# A helical minibinder on a ChsH2 zinc ribbon protein

The starting design is a 70-residue minibinder that lays its second and third helices against a ChsH2 rubredoxin-like zinc ribbon domain-containing protein.

Target: MVSLPAYRCTGCGTVSQPRRARCRQCGRTDVEQVELRRGKLLTFTRVTATRPGYPSPMILCLAEFEYGVKLVAQVDDASPELEMEVRPKVLGARAERTDQPADVVLVRSPPAGDL

Starting binder: QVSDEELEELYEKLKKAMEKAGGEDEAQRAAIEEFPKFKNKAKQSDDEDVKENLKRYFEMILDGLEEADQ

Modelled complex:
């Protein structure tokens, strides 16, 4: 089970990731949780980092998931391709700070036989 | 609530830090040239969550580069 929770305003339908105190569109606070399971990589870039704790190179992407939700996240794939299908990676204890953008890592969706 | 001006200011700081850290390294120069294209495409969404995520990544990368510069 690998998915990323997102939060849809019950008043206007605006979906946020992460959860916000108030809907940025209508200001209401009532949300329902939805799940982001599969996305499409829209664009990416490589960032050369020289410090421990960073991948080298770090690959950042913009990806679009269900409900039209767009995320900026890291991609753990050596050869990312535009339009490739991605999914949330299971985060280990090292990346337990889930309220930080840097904690979201995406991977290329596995072939059907790996499900 | 990240304004476009705030994000561009932070991006310019990041760009200067990347240039300083890379010197004449070709891989670093290529990364610097690619990054504005990515940033501009992400900003086109005009999505507050995307802008906030960009800001946090810019800050994370900048912090790592400035620490390495010490």
């Amino acid at each position: 089970m690998v998915s990323l929770p997102a939060y849809r305003c019950t008043g206007c339908g605006t979906v946020s990731q992460p959860r916000r105190a108030r809907c940025r569109q209508c200001g209401r606070t009532d949300v329902e949780q939805v799940e982001l399971r599969r996305g499409k990589l829209l664009t990416f870039t490589r960032v050369t980092a020289t410090r421990p704790g960073y991948p080298s190179p770090m690959i950042l992407c913009l990806a679009e998931f269900e409900y039209g939700v767009k995320l900026v996240a890291q991609v753990d794939d050596a050869s990312p391709e535009l339009e490739m299908e991605v999914r949330p990676k299971v985060l280990g204890a090292r990346a337990e700070r889930t309220d930080q953008p840097a904690d979201v890592v995406l991977v290329r969706s596995p072939p059907a036989g790996d499900l | 609530q990240v304004s476009d001006e705030e994000l561009e200011e932070l991006y310019e700081k990041l760009k200067k830090a990347m240039e300083k850290a890379g010197g004449e390294d070709e891989a670093q120069r290529a990364a610097i040239e690619e990054f504005p294209k990515f940033k501009n495409k992400a900003k086109q969404s005009d999505d507050e969550d995307v802008k906030e995520n960009l800001k946090r990544y810019f800050e994370m990368i900048l912090d790592g580069l400035e620490e390495a510069d010490q």

Binder F35, F38 and Y57 rest on the target's strands, while an acidic stretch from D47 to E52 faces target R20 and R24. All structures and binding effects here come from computer modelling, not measurement. Each step mutates the running best, initially this design.

## Helix 3 and the charged edges

Step 1, E52->L + M60->R, leaves predicted binding about the same. In helix 3, position 52 gives up its salt bridge to target R20, while position 60 trades packing on target Y54, M58 and A102 for a salt bridge to D103. The changes may offset each other, and neither is kept.

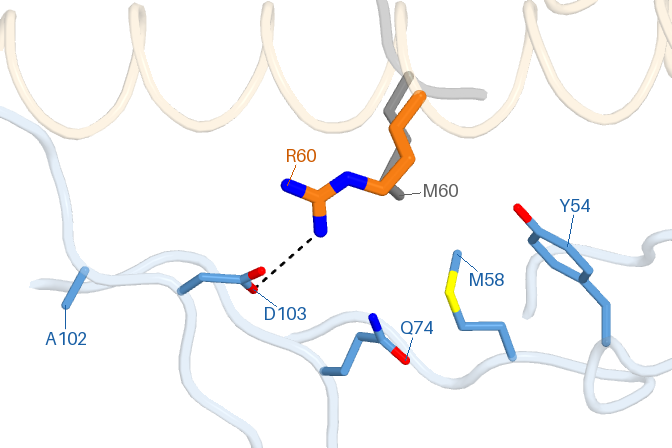
M60->R near target Y54, M58 and D103, with the old side chain gray, the new one orange and target residues blue. Here and below, any dashes link polar atoms that lie close in one sampled model; a bond that most other predictions lack is treated as absent in the text.

Step 2, Q28->E + D49->T + L54->A, is predicted to weaken binding greatly. The variant cannot be placed reliably. Binder Q28 and L54 only graze the target, but D49 pairs with target R20 and R24, making its lost charge a plausible cause.

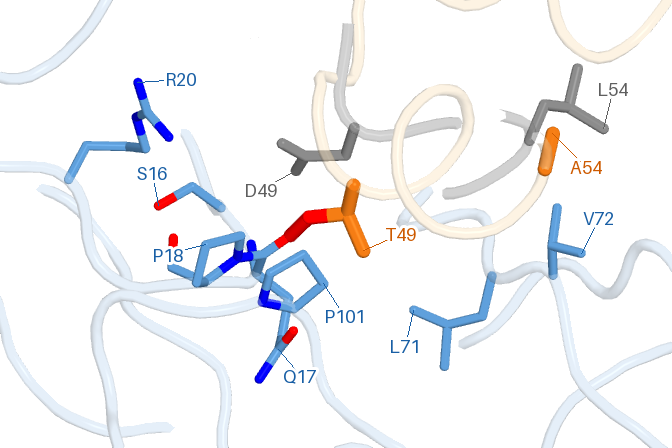
D49->T and L54->A beside target Q17, R20 and V72.

## The strand face and its rim

With F38->N + G64->M + A68->Q, step 3 is expected to weaken binding. Its position on the target is uncertain. F38, in helix 2, normally covers target T43, F44, T45, L60 and C61, a patch that small, polar asparagine probably fills poorly. The two helix 3 positions had little or no contact to lose.

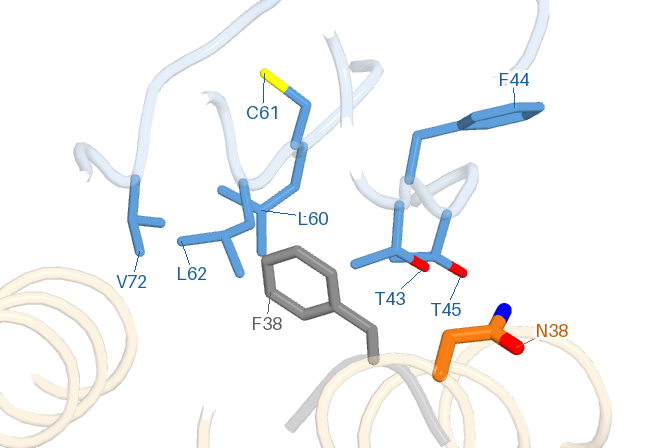
F38->N against target T43, F44, T45 and L60.

Step 4, A31->Q + S45->A + G64->N, is predicted to strengthen binding. In helix 2, Q31 reaches farther than alanine, packing on target V47 and hydrogen bonding to T48 and the backbone of T48 and A49. Binder A45 settles against target K70, and in helix 3, N64 and L65 now meet target R51 and A49 respectively. The gain may come from filling out a loosely contacted rim. All three mutations enter the running best.

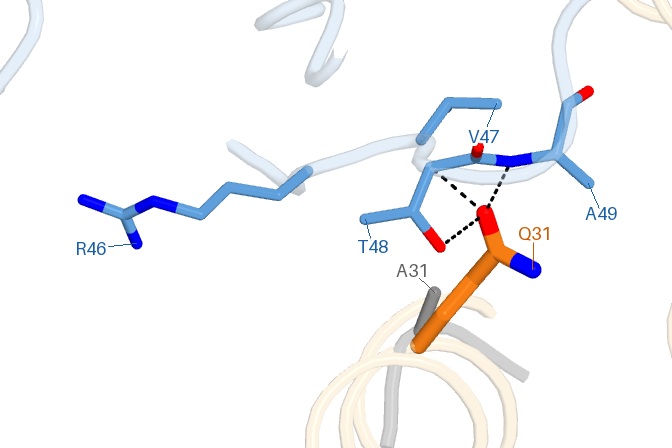
A31->Q alongside target V47, T48 and A49.

Predicted binding weakens sharply in step 5, F35->Y + F38->W + A45->R. No dependable arrangement emerges. All three enlarge helix 2 side chains that already touch the target, so crowding is plausible, and arginine would also bring positive charge near target K70.

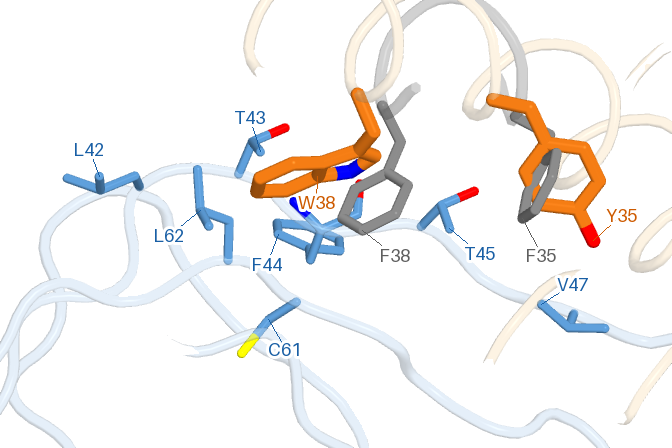
F38->W and F35->Y near target T43, T45 and V47, with the variant overlaid on the earlier pose.

Step 6, A42->V + Y57->F, weakens binding in the model. Binder V42 packs on target L62 and V72, and F57 retains the tyrosine's contacts with target L60, V72, A73 and Q74 while adding A102. Binder A45 leaves target K70, but the contacts offer no clear explanation.

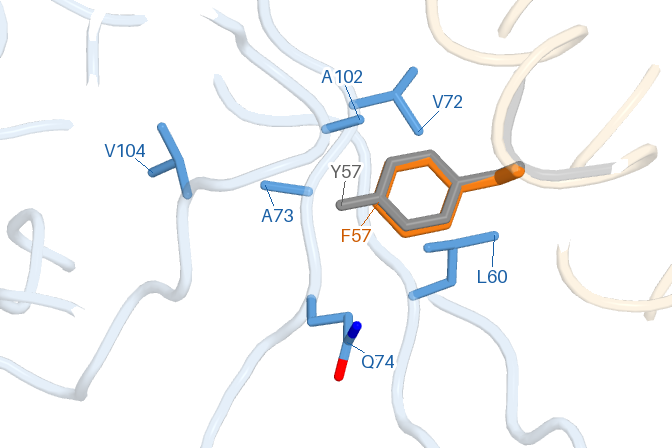
Y57->F among target L60, V72, Q74 and A102.

M18->Y + D47->S, step 7, is also predicted to weaken binding. From helix 1, Y18 hydrogen bonds to the backbone of target T48, while loop residue S47 merely brushes target K70. Binder Q31 loses a hydrogen bond to T48, and D49 its salt bridge to target R24, so the new bond may come at the expense of existing ones.

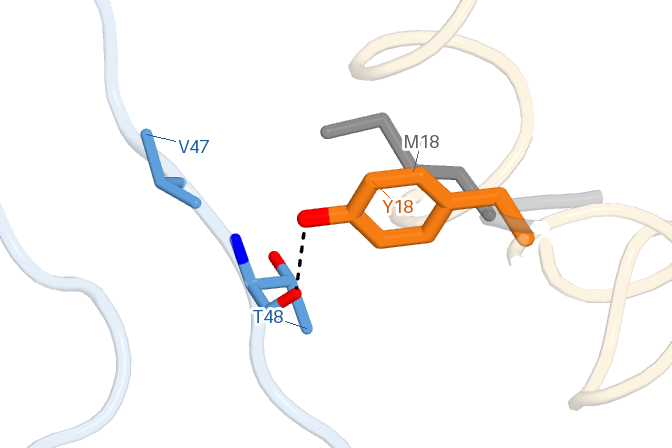
M18->Y next to target V47 and T48.

In step 8, Q1->S + F35->I + K39->L + A42->V is expected to strengthen binding. Binder positions 1 and 39 make no lasting target contact, I35 touches target T45 and V47 more lightly than phenylalanine did, and V42 skims target V72. Binder F38 extends onto target L62, perhaps because helix 2 seats differently. All four mutations carry forward, though none can be credited alone, and A42->V also appeared in the weaker step 6.

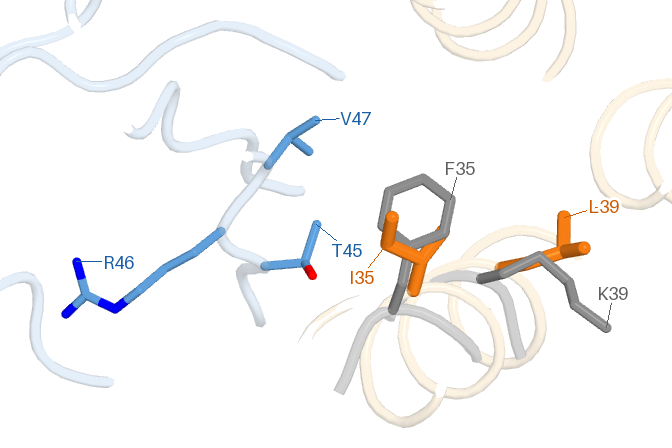
F35->I and K39->L, shown with target T45, R46 and V47.

Step 9, I35->M + F38->Y + E52->D, brings a large predicted weakening. The binder shifts: Y38 holds target L42 and L62 instead of the broad patch under phenylalanine, and M35 just reaches target T43. Binder D52 still pairs with target R20, but Q31 loses its hydrogen bonds to target T48. The added hydroxyl may be hard to accommodate at position 38.

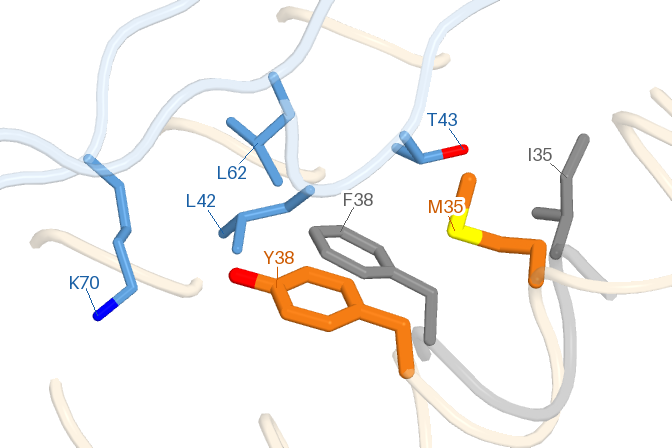
F38->Y and I35->M near target L42, T43 and L62, with the old binder overlaid on the new pose.

For step 10, K41->Q + R56->P + N64->D, the model predicts weaker binding. Binder Q41 still packs on target T43, and D64 stays against target T50 and R51, moving its backbone hydrogen bond from the former to the latter. Proline lacks the amide hydrogen a helix needs, so P56 may distort helix 3, where Y57 loses touch with target A73.

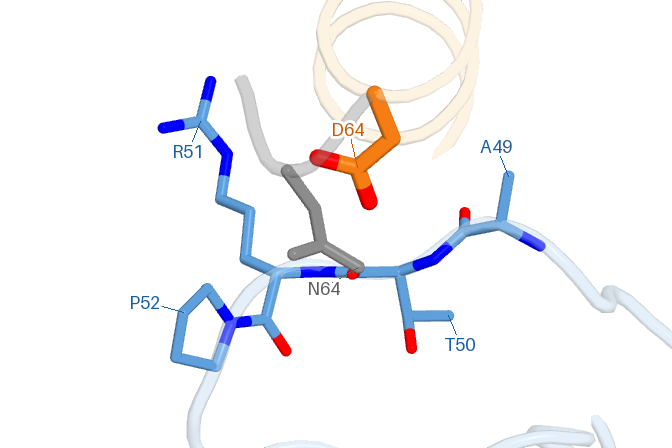
N64->D beside target T50 and R51.

Step 11, I35->Q + F38->W + V42->W + N53->Y, is predicted to weaken binding severely. The model cannot settle on a placement. Bulky rings at binder positions 38, 42 and 53, all facing the strands around target L62 and V72, probably need more room than exists.

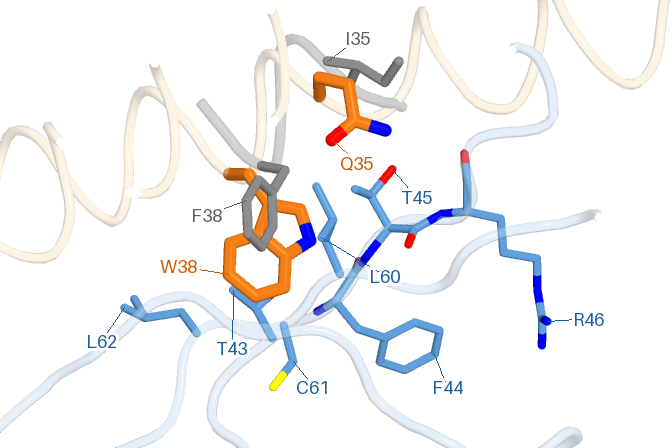
F38->W and I35->Q near target T43, T45 and L62, with the variant overlaid on the earlier pose.

Computed binding weakens with F38->I + K41->H + E52->N in step 12. Binder I38 keeps target T43, L60 and C61 but misses F44, T45 and L62, suggesting that a branched chain cannot match the flat ring's reach. H41 preserves the contact with target T43, while neutral N52 forfeits the salt bridge to target R20.

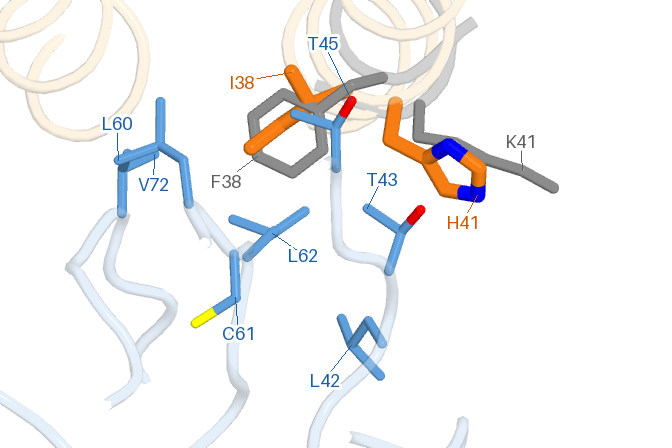
F38->I and K41->H against target T43, L60 and C61.

Step 13, M18->L + E34->Q, makes little difference to predicted binding. Binder position 18 moves its packing from target A49 to V47, Q34 grazes target T45 as glutamate did, and Q31 loses a hydrogen bond to target T48. These conservative rim mutations appear tolerated but are not retained.

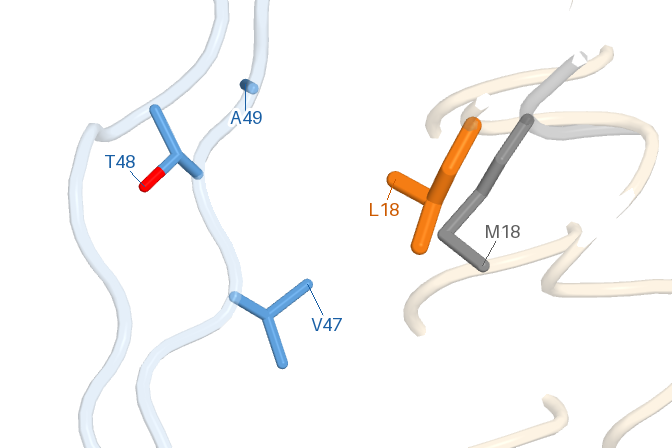
M18->L near target V47 and A49.

## The acidic turn and its neighbours

Step 14, D47->E + V50->A, is predicted to strengthen binding. Loop residue D47 has no stable contact in the running best, whereas the longer E47 forms a salt bridge with target R24 and packs on K70. Binder A50 exchanges valine's contacts with target L62 and K70 for L71, and Y57 gains a hydrogen bond to the backbone of target Q74. A longer acid and a smaller neighbour may let helix 3 sit closer. Both are kept.

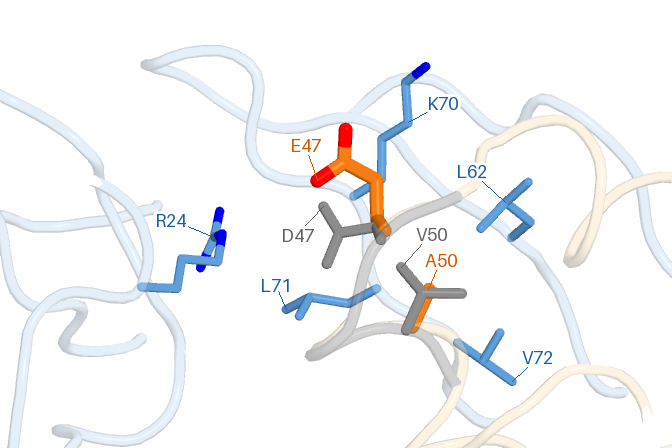
V50->A and D47->E with target R24, K70 and L71.

F38->L + E48->L weakens modelled binding in step 15. Binder L38 retains target T45, L60 and L62 but leaves T43, F44, C61 and V72. L48 still lies against target R20 yet cannot pair with its charge. Hydrophobicity alone seems insufficient to replace the ring and the acid.

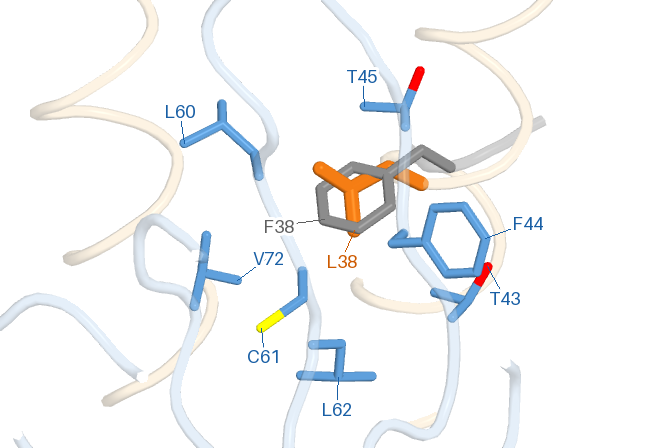
F38->L over target T43, T45, L60 and L62.

Step 16, A45->M + D49->I, is expected to weaken binding. Binder M45 packs more fully on target L62 and K70. I49 still touches target S16 and Q17 but loses aspartate's backbone hydrogen bond to Q17 and its salt bridges to R20 and R24, and binder E47 also releases R24. As in step 2, removing the D49 carboxylate is a likely cost.

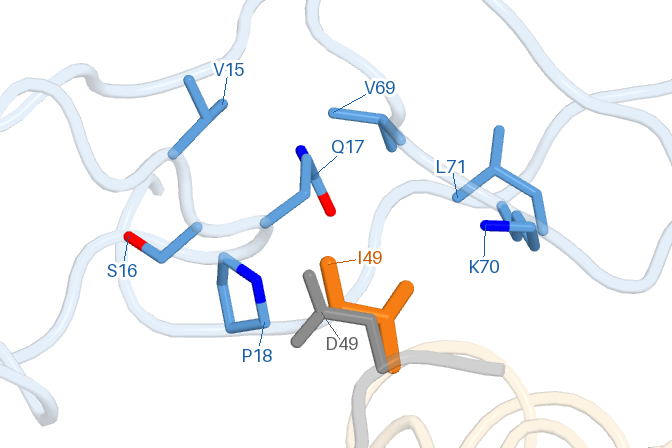
D49->I beside target S16, Q17 and P18.

## What the target asks of a binder

The best design overall combines steps 4, 8 and 14. It has a confidently modelled interface and is predicted to bind far more strongly than the start.

Final binder: SVSDEELEELYEKLKKAMEKAGGEDEAQRAQIEEIPKFLNKVKQADEEDAKENLKRYFEMILDNLEEADQ

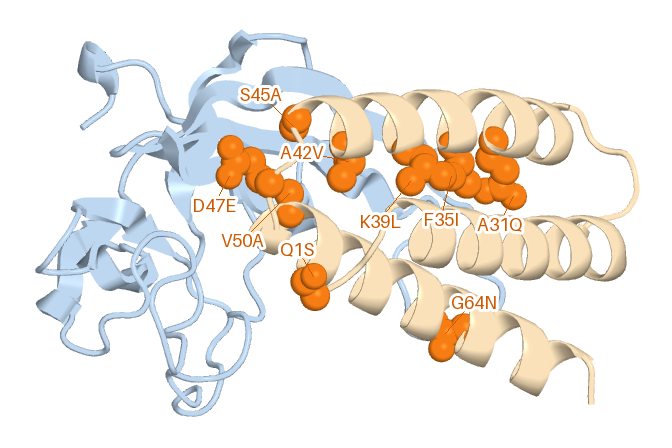
The final complex, with the target pale blue, the binder pale orange and side chains that differ from the start as orange spheres.

The predictions favor phenylalanine at binder position 38, spanning target T43 to T45 and L60 to L62. Every variant replacing it fares worse, although each carries other mutations too. Binder Y57 covers the adjoining surface at target M58, L60 and V72 to Q74, supported by aliphatic I35, L54 and I61.

Target R20 and R24 call for acids at binder positions 47 to 49, especially D49, with small A50 alongside; E52 appears less essential. At the opposite rim, the favored design uses the amides Q31 and N64 to hydrogen bond with target T48 and R51. The predictions argue against crowding the strand face with larger rings, neutralizing the acidic turn, or placing proline within helix 3.